# Changes to a nanobody against 5-carboxymethyl-2-hydroxymuconate isomerase

The target was 5-carboxymethyl-2-hydroxymuconate isomerase from Alcaligenaceae.

Target sequence: MPVIKAFVSSPLLADAPLAALGAATERACVDLLGAQAAQVQMVVVAAHAVPRGCPVYLEVQFRRNERRGAEVVARFMDVMEGALDACFGAVPRIRCFSEDQDFLHARN

Starting nanobody (numbered sequentially, not by an antibody scheme): QLQLVESGGGLVQAGGSLRLSCTASGSAAIMGWFRQGPGKEREFVAYILIRPGSTYYADSVKGRFTISRDNAKNTLYLQMNSLKSEDTAVYYCAAFSLSSGRFSVWGKGTRVTVSS

A model of the two together, with the target as the first chain:
């Protein structure tokens, strides 16, 4: 159920270890957010961005629950920041949206 | 291959202070300290995000321990103040590995003994 979108300046994608990034992201979602591995989706989007000091932007959406309090989400963002820095060589901008169950509808 | 070498362990009286060091042979995005007390499993102590400097601490050490780094020396520190007997452990420096998605590079550890 966690949806993870990484928008990455195109030059940073060359030879980036995206398979390793995907695996690390899935592990973080499972270990910290309590997600089922089969429901974790990460996409990496090549972007021509003019970001303020940041060529990597991560956007994450997931359903809110008791396991996913502010401290857990902060630890999740720490892990993702480290993973993206290791993968792309840049500290990312990260935004996590914790949605009420009534506002997040899913199929599959 | 990233290698981590800890130093600074020793015997210290309860209430005292000790500073651990960890020299790294390369770079990592997240580094941290773990510890293993007698008869216990290895437990998390603290980590730091090397570039931004953000830190996170286990509840048992908050306010007493400080993690820091010196990027010029490629060295990670753990300042331990107000030490207690339950802080007795082998302390391990660790680094996050993208390929494993976890802390998976470990030093050999340095022993800290806190006497009452």
């Amino acid at each position: 159920m966690p949806v993870i979108k990484a928008f990455v300046s195109s030059p940073l994608l060359a030879d980036a270890p995206l398979a390793a990034l995907g695996a690390a992201t899935e592990r973080a979602c499972v270990d910290l957010l309590g997600a089922q591995a089969a429901q974790v989706q990460m996409v990496v989007v090549a972007a021509h961005a003019v970001p303020r000091g940041c060529p990597v932007y991560l956007e994450v959406q997931f359903r809110r629950n008791e396991r996913r309090g502010a401290e857990v989400v902060a630890r999740f963002m720490d892990v993702m920041e480290g993973a993206l820095d290791a993968c792309f060589g840049a500290v990312p901008r990260i935004r996590c949206f914790s949605e009420d169950q009534d506002f997040l509808h899913a199929r599959n | 291959q990233l290698q981590l070498v800890e130093s600074g362990g020793g015997l210290v009286q309860a209430g005292g202070s000790l500073r651990l060091s960890c020299t790294a042979s390369g770079s990592a995005a997240i580094m941290g300290w773990f510890r293993q007390g007698p008869g216990k499993e290895r437990e998390f102590v603290a980590y730091i995000l090397i570039r931004p400097g953000s830190t996170y601490y286990a509840d048992s050490v908050k306010g007493r321990f400080t993690i820091s780094r010196d990027n010029a020396k490629n060295t990670l520190y753990l300042q331990m103040n107000s030490l207690k007997s339950e802080d007795t452990a082998v302390y391990y420096c660790a680094a996050f590995s993208l390929s494993s998605g976890r802390f998976s590079v470990w030093g050999k550890g340095t022993r800290v003994t806190v006497s009452s």

All structures and effects on binding were computed, and none was measured experimentally.

## CDR3 and CDR2 against the target's helices

Swapping in histidine in place of the binder's Phe96 was predicted to give a far weaker binder than the starting design. The phenylalanine, in CDR3, had rested against target Ala83, whereas the mutant could not be placed reliably on the target. A smaller, more polar ring was probably a poor partner for the alanine's methyl group.

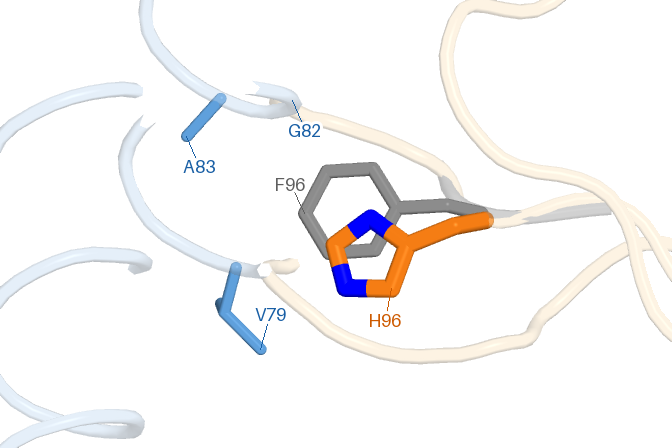
Histidine (orange) in place of Phe96 (gray), overlaid on the earlier pose, with target Val79, Gly82 and Ala83 in blue. Throughout, dashed lines are the polar contacts of just the one model drawn; the discussion ignores those that don't recur across predictions.

The mutant with histidine in place of Leu49 was expected to lose much of its affinity, so the starting design remained the current lead. This CDR2 leucine had lain against target Asp78 and Glu81. Although histidine can hydrogen-bond to acids, no dependable complex emerged, perhaps because its rigid ring did not fit the space.

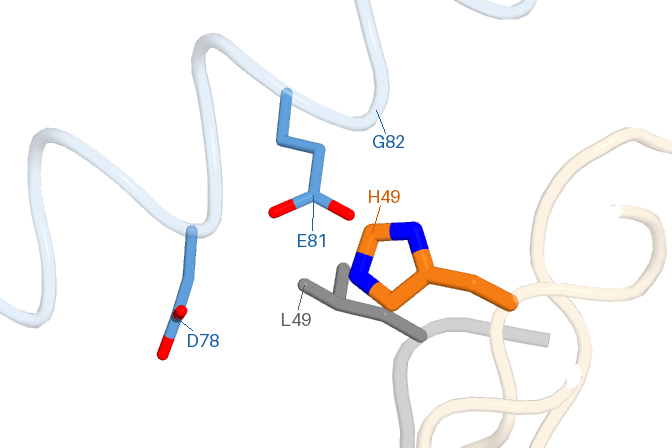
Histidine in place of Leu49, with target Asp78, Glu81 and Gly82.

Predicted affinity with glutamate in place of Ser99 was improved, and this mutant became the current lead. Both the old and the new CDR3 side chains only grazed target Ala20, so the contacts did not explain the gain.

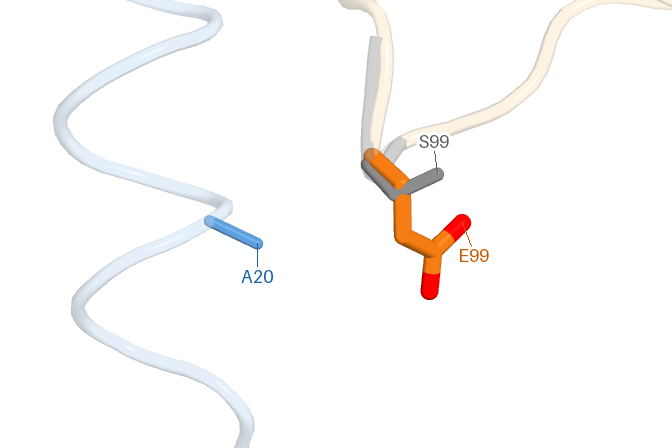
Glutamate in place of Ser99, with target Ala20.

In this binder, asparagine in place of Leu49 together with tyrosine in place of Phe96 reduced modelled binding, and neither was kept. Asn49 traded the leucine's packing for hydrogen bonds to the backbone of target Asp78 and Gly82, while Tyr96 stayed against target Ala83. Target Glu81 also gained packing from binder Pro52 and a hydrogen bond from binder Ser54. The added contacts did not account for the loss, and neither change could be blamed alone.

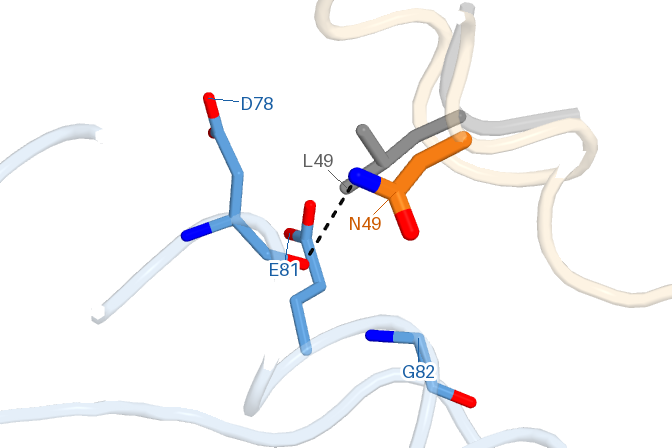
Asparagine in place of Leu49, with target Asp78, Glu81 and Gly82.

In the model, phenylalanine in place of Glu99 appeared to leave the nanobody far worse at binding. The ring settled against target Ala20, which the glutamate had only brushed, so closer contact was no guide here. The position may have preferred a charged, water-loving side chain, and Glu99 stayed.

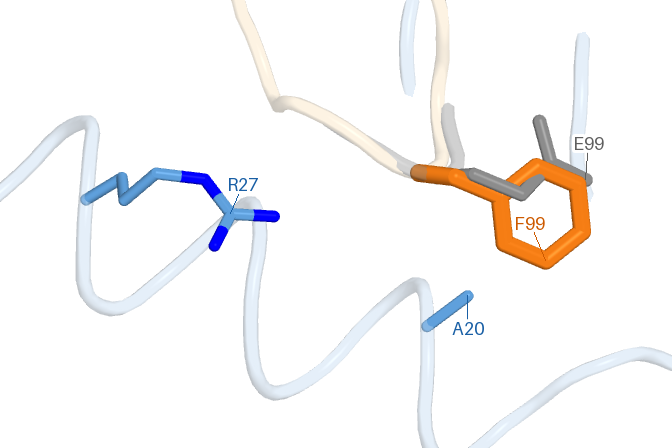
Phenylalanine in place of Glu99, with target Ala20 and Arg27.

Putting lysine in place of Arg51 was predicted to make a weaker binder than the current lead. The CDR2 arginine had formed a salt bridge with target Asp85 and reached the adjoining target loop, hydrogen-bonding to the backbone of Gly89 and leaning on Val91. Lysine kept the salt bridge and lay against Asp85 and Val91, but lacked the backbone bond. Charge alone seemed insufficient, and arginine's longer reach and broad, flat tip may have mattered.

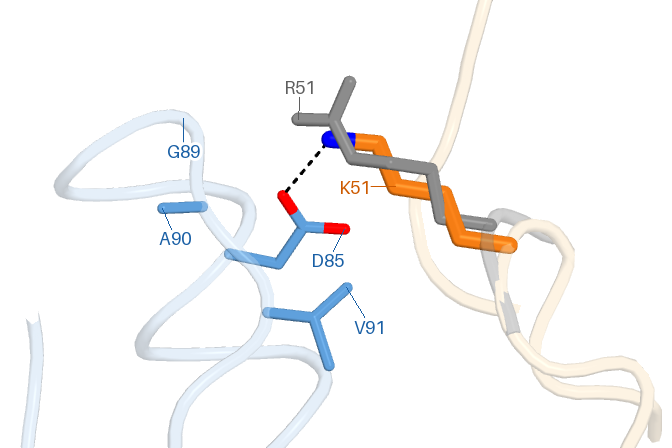
Lysine in place of Arg51, with target Asp85, Gly89, Ala90 and Val91.

## Around target Arg27, Asp78 and Ala83

The mutant carrying arginine in place of Tyr47 and phenylalanine in place of Arg102 was computed to lose affinity heavily. Tyr47, just before CDR2, had both touched and hydrogen-bonded to target Asp78, while Arg102 in CDR3 had lain against target Arg27 despite their like charges. Offering Asp78 a positive partner and removing that repulsion might have looked favorable, but no credible binding arrangement was found. The effects of the changes could not be separated.

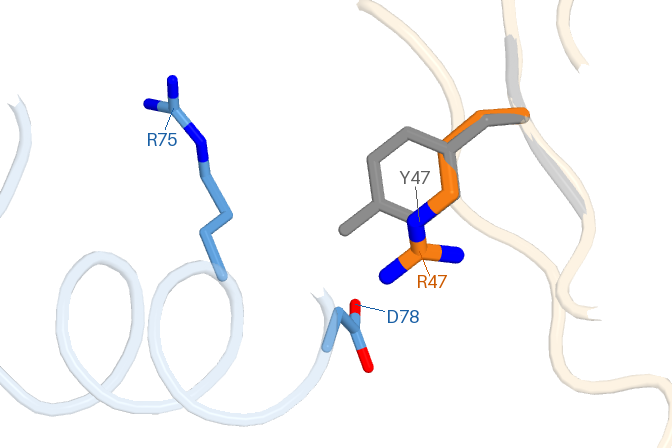
Arginine in place of Tyr47, overlaid on the earlier pose, with target Arg75 and Asp78.

Expected affinity with leucine in place of Phe96 was greatly reduced. Where the phenyl ring had covered target Ala83, the leucine mutant had no well-defined position on the target. Since leucine is also hydrophobic, the site probably needed the size or flat face of a large aromatic ring.

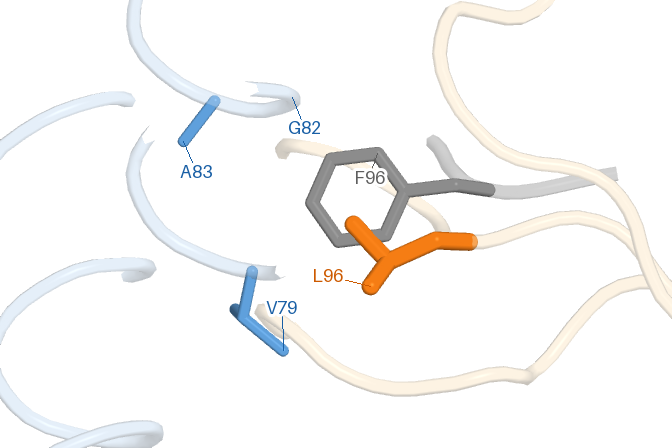
Leucine in place of Phe96, with target Val79, Gly82 and Ala83.

In this nanobody, glycine in place of Phe96 plus serine in place of Gly101 sharply reduced predicted binding, and the complex became uncertain. The first change removed the ring that met target Ala83. The second added a side chain where CDR3 had skimmed target Ala24 and Arg27. Given the earlier single changes at position 96, losing the ring could have been enough, but the serine's share was unknown.

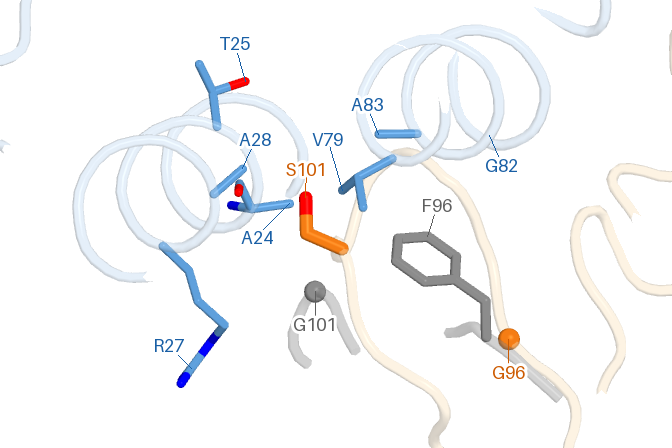
Serine in place of Gly101 and glycine in place of Phe96, overlaid on the earlier pose, with target residues including Ala24, Arg27, Val79 and Ala83.

As modelled, asparagine in place of Ile30 appeared to make the nanobody much poorer at binding. This CDR1 isoleucine had sat on target Gly82, where the lack of a side chain leaves the helix surface open to close packing. The mutant could not be positioned with confidence, suggesting that a polar amide was no substitute for that nonpolar cover.

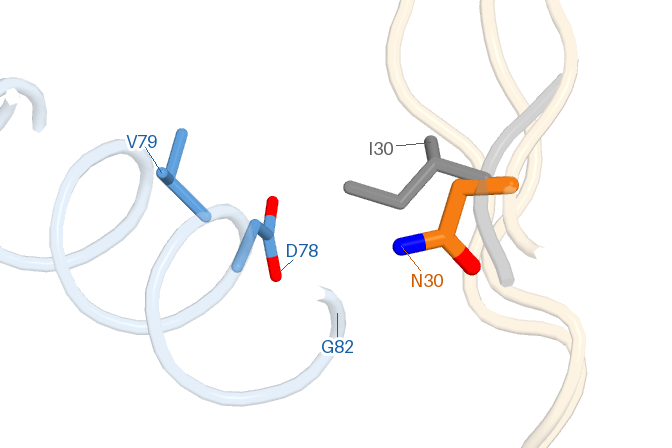
Asparagine in place of Ile30, overlaid on the earlier pose, with target Asp78, Val79 and Gly82.

Swapping in tyrosine in place of Leu49 and asparagine in place of Pro52 was predicted to leave a far weaker binder. The leucine had fitted against target Asp78 and Glu81, and the proline had made only glancing contact with target Glu81 and Val91. The mutant gave no trustworthy complex. Crowding at position 49 would have matched the histidine result, although replacing the proline could also have altered CDR2.

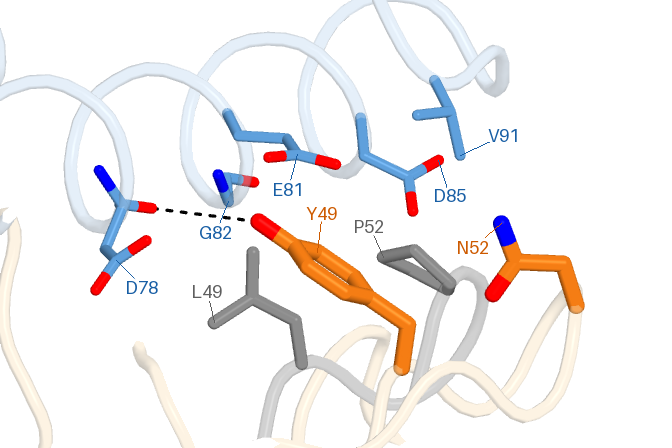
Tyrosine in place of Leu49 and asparagine in place of Pro52, with target Asp78, Glu81, Gly82, Asp85 and Val91.

The mutant combining arginine in place of Tyr47 with phenylalanine in place of Gly101 was expected to lose a great deal of affinity. It gave up the tyrosine that bonded to target Asp78 and added bulk beside target Ala24 and Arg27, and its placement was unresolved. Arginine at position 47 had again come with another change, so its own cost remained unclear.

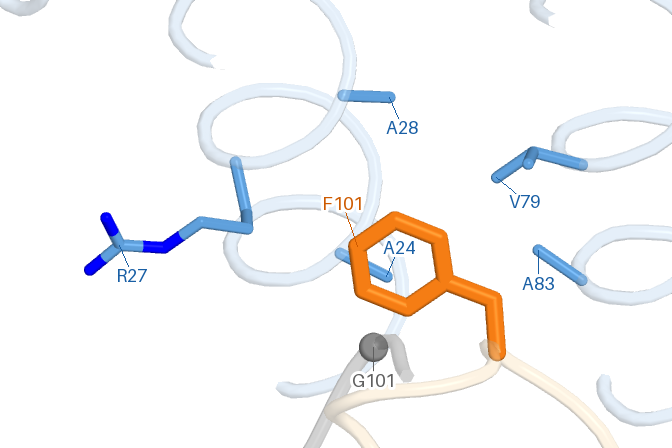
Phenylalanine in place of Gly101, with target Ala24, Arg27, Ala28, Val79 and Ala83.

Computed affinity with tyrosine in place of Gly101, and no other change, fell steeply. The glycine had scarcely met target Ala24 and Arg27, yet without it no reliable complex was obtained. There may have been no room for a ring beside that helix, or CDR3 may have needed glycine's backbone freedom. The current lead still differed from the start only by Glu99.

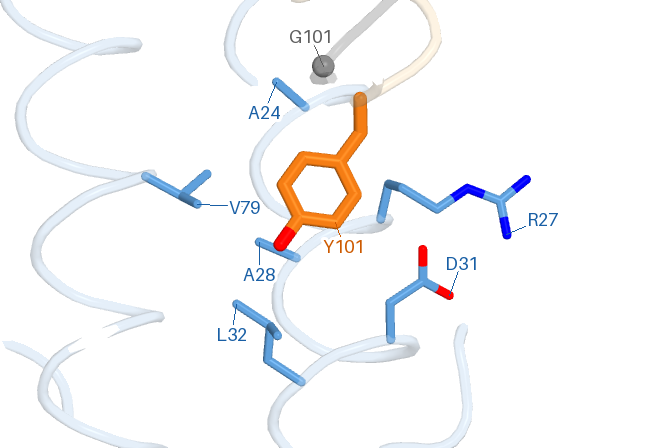
Tyrosine in place of Gly101, with target residues including Ala24, Arg27, Asp31 and Leu32.

## The acidic face and the neighboring nonpolar patch

In this binder, arginine in place of Ser54 boosted predicted binding, and it joined Glu99 in the current lead. The CDR2 serine had made no lasting contact with the target, whereas arginine reached Asp78 and Glu81 and formed salt bridges with both. These acids lay about a helical turn apart, a spacing suited to a long, positive side chain. The new pairing apparently outweighed the loss of the hydrogen bond between binder Arg51 and target Gly89.

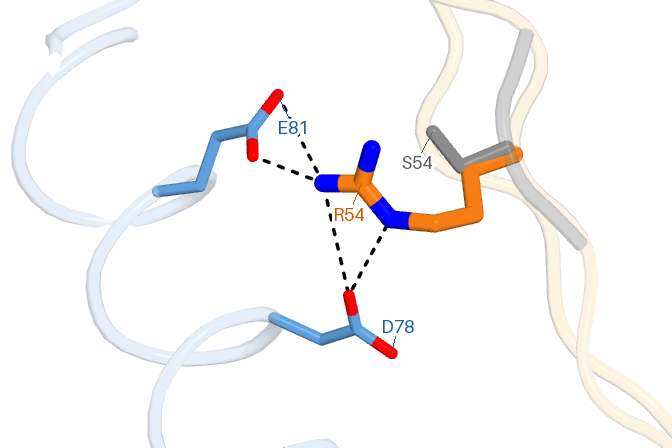
Arginine in place of Ser54, with target Asp78 and Glu81.

In the model, isoleucine in place of Leu49 with tyrosine in place of Arg54 appeared to leave the nanobody far worse at binding. Both replaced residues had engaged target Asp78 and Glu81, and the mutant found no convincing fit. Tyrosine could not supply the salt bridges, and isoleucine's branch near the backbone may have packed badly, but neither effect was isolated.

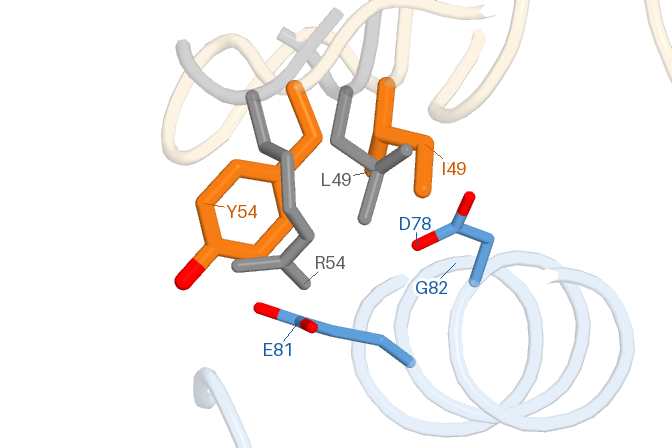
Isoleucine in place of Leu49 and tyrosine in place of Arg54, with target Asp78, Glu81 and Gly82.

Introducing asparagine in place of Leu49 on its own was predicted to give about as good a binder as the current lead, which kept its leucine. Packing gave way to hydrogen bonds with target Glu81 and the backbone of Asp78. Binder Arg51 regained its bond to target Gly89, and binder Pro52 settled against target Glu81 and Val91. Asparagine resembles leucine in shape, so fit may have mattered more here than hydrophobicity. This also cast suspicion on Tyr96 in the earlier pairing with Asn49, although that mutant had lacked Arg54.

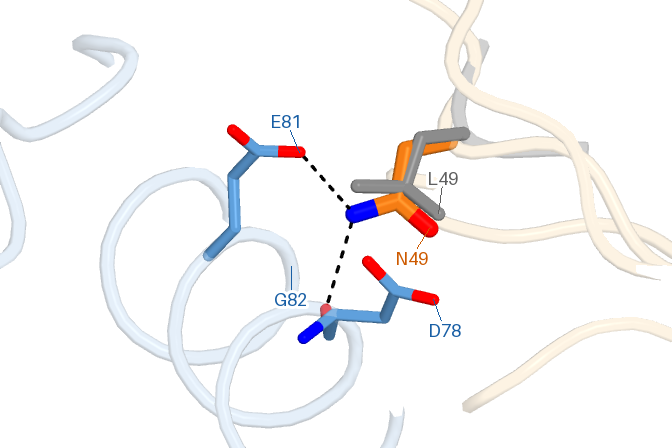
Asparagine in place of Leu49, with target Asp78, Glu81 and Gly82.

The mutant with methionine in place of Arg51 and arginine in place of Tyr56 was expected to suffer a large loss of affinity. Methionine dropped the salt bridge to target Asp85 and only brushed that residue and Val91. Tyr56, just after CDR2, had hydrogen-bonded to target Glu71 and rested on Arg75, whereas Arg56 paired with target Asp78. Binder Leu98 also lost its packing against target Pro17. The new salt bridge seemingly could not repay the combined losses, and neither change was kept.

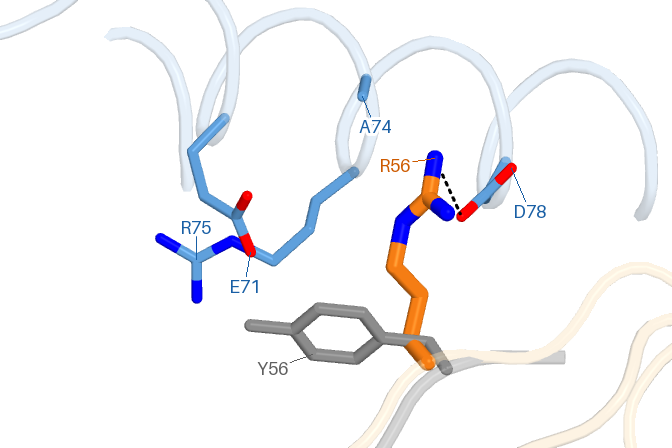
Arginine in place of Tyr56, with target Glu71, Ala74, Arg75 and Asp78.

Predicted affinity with serine in place of Pro52 and tryptophan in place of Phe96 was improved, and both changes entered the current lead. Ser52 hydrogen-bonded to target Glu81, which the proline had hardly reached. Phe96 had by then been lying against target Val79 and Ala83, and the larger tryptophan kept those contacts while extending to target Ala24. The added hydrogen bond, the wider nonpolar cover or both could have produced the gain.

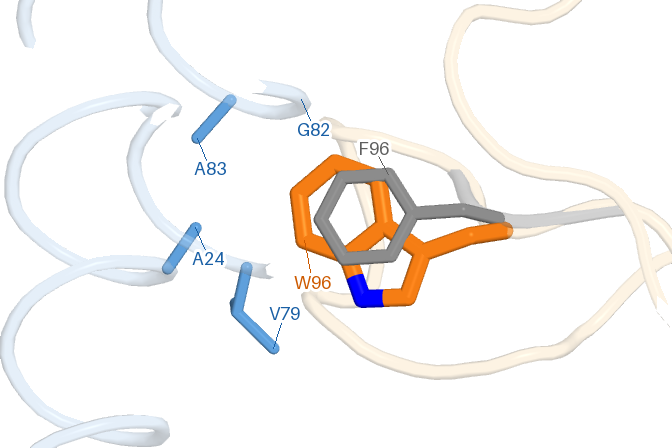
Tryptophan in place of Phe96, with target Ala24, Val79, Gly82 and Ala83.

## The whole interface

The best design overall carried serine in place of Pro52, arginine in place of Ser54, tryptophan in place of Phe96 and glutamate in place of Ser99. It was predicted to bind far better than the starting nanobody, and its interface was modelled with confidence.

Final sequence: QLQLVESGGGLVQAGGSLRLSCTASGSAAIMGWFRQGPGKEREFVAYILIRSGRTYYADSVKGRFTISRDNAKNTLYLQMNSLKSEDTAVYYCAAWSLESGRFSVWGKGTRVTVSS

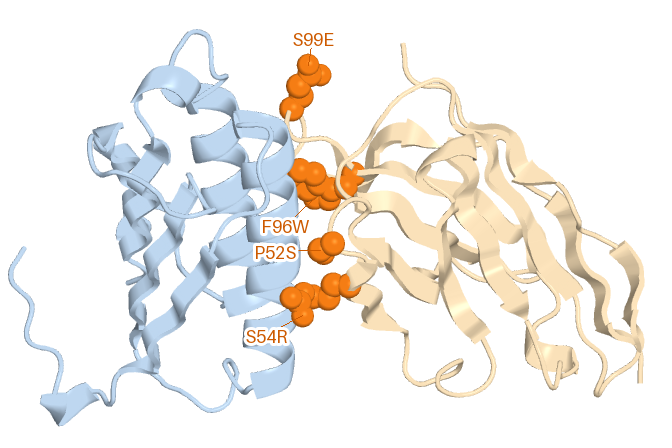
The final complex, with the target in pale blue, the binder in pale orange and the side chains that differ from the start as orange spheres.

On the target's nonpolar patch of Ala24, Val79 and Ala83, the predictions favored a large, hydrophobic aromatic at binder position 96, either phenylalanine or tryptophan (tried only alongside Ser52). They also favored nonpolar Ile30 over target Gly82, glycine at position 101 and, for reasons the contacts did not reveal, glutamate at 99. Binder Leu98 was never varied, but it nestled among target Pro17, Ala20, Leu21, Ala83, Ala86 and Cys87.

On the acidic face, the predictions favored well-placed arginines, with binder Arg54 bridging target Asp78 and Glu81 and binder Arg51 meeting target Asp85. Around them, binder Tyr47, Ser52 and Tyr56 hydrogen-bonded to target Asp78, Glu81 and Glu71, respectively, although none of these positions was changed alone. Position 49 accepted either leucine or the similarly shaped asparagine.

The models argued against smaller side chains at binder position 96, rings at 49, 99 or 101, a polar amide at 30 and lysine at 51. Mutants that traded Tyr47 or Tyr56 for arginine, each with a second change, also fared poorly. Added positive charge was favored where it reached the target's acids from a position that had been making no steady contact.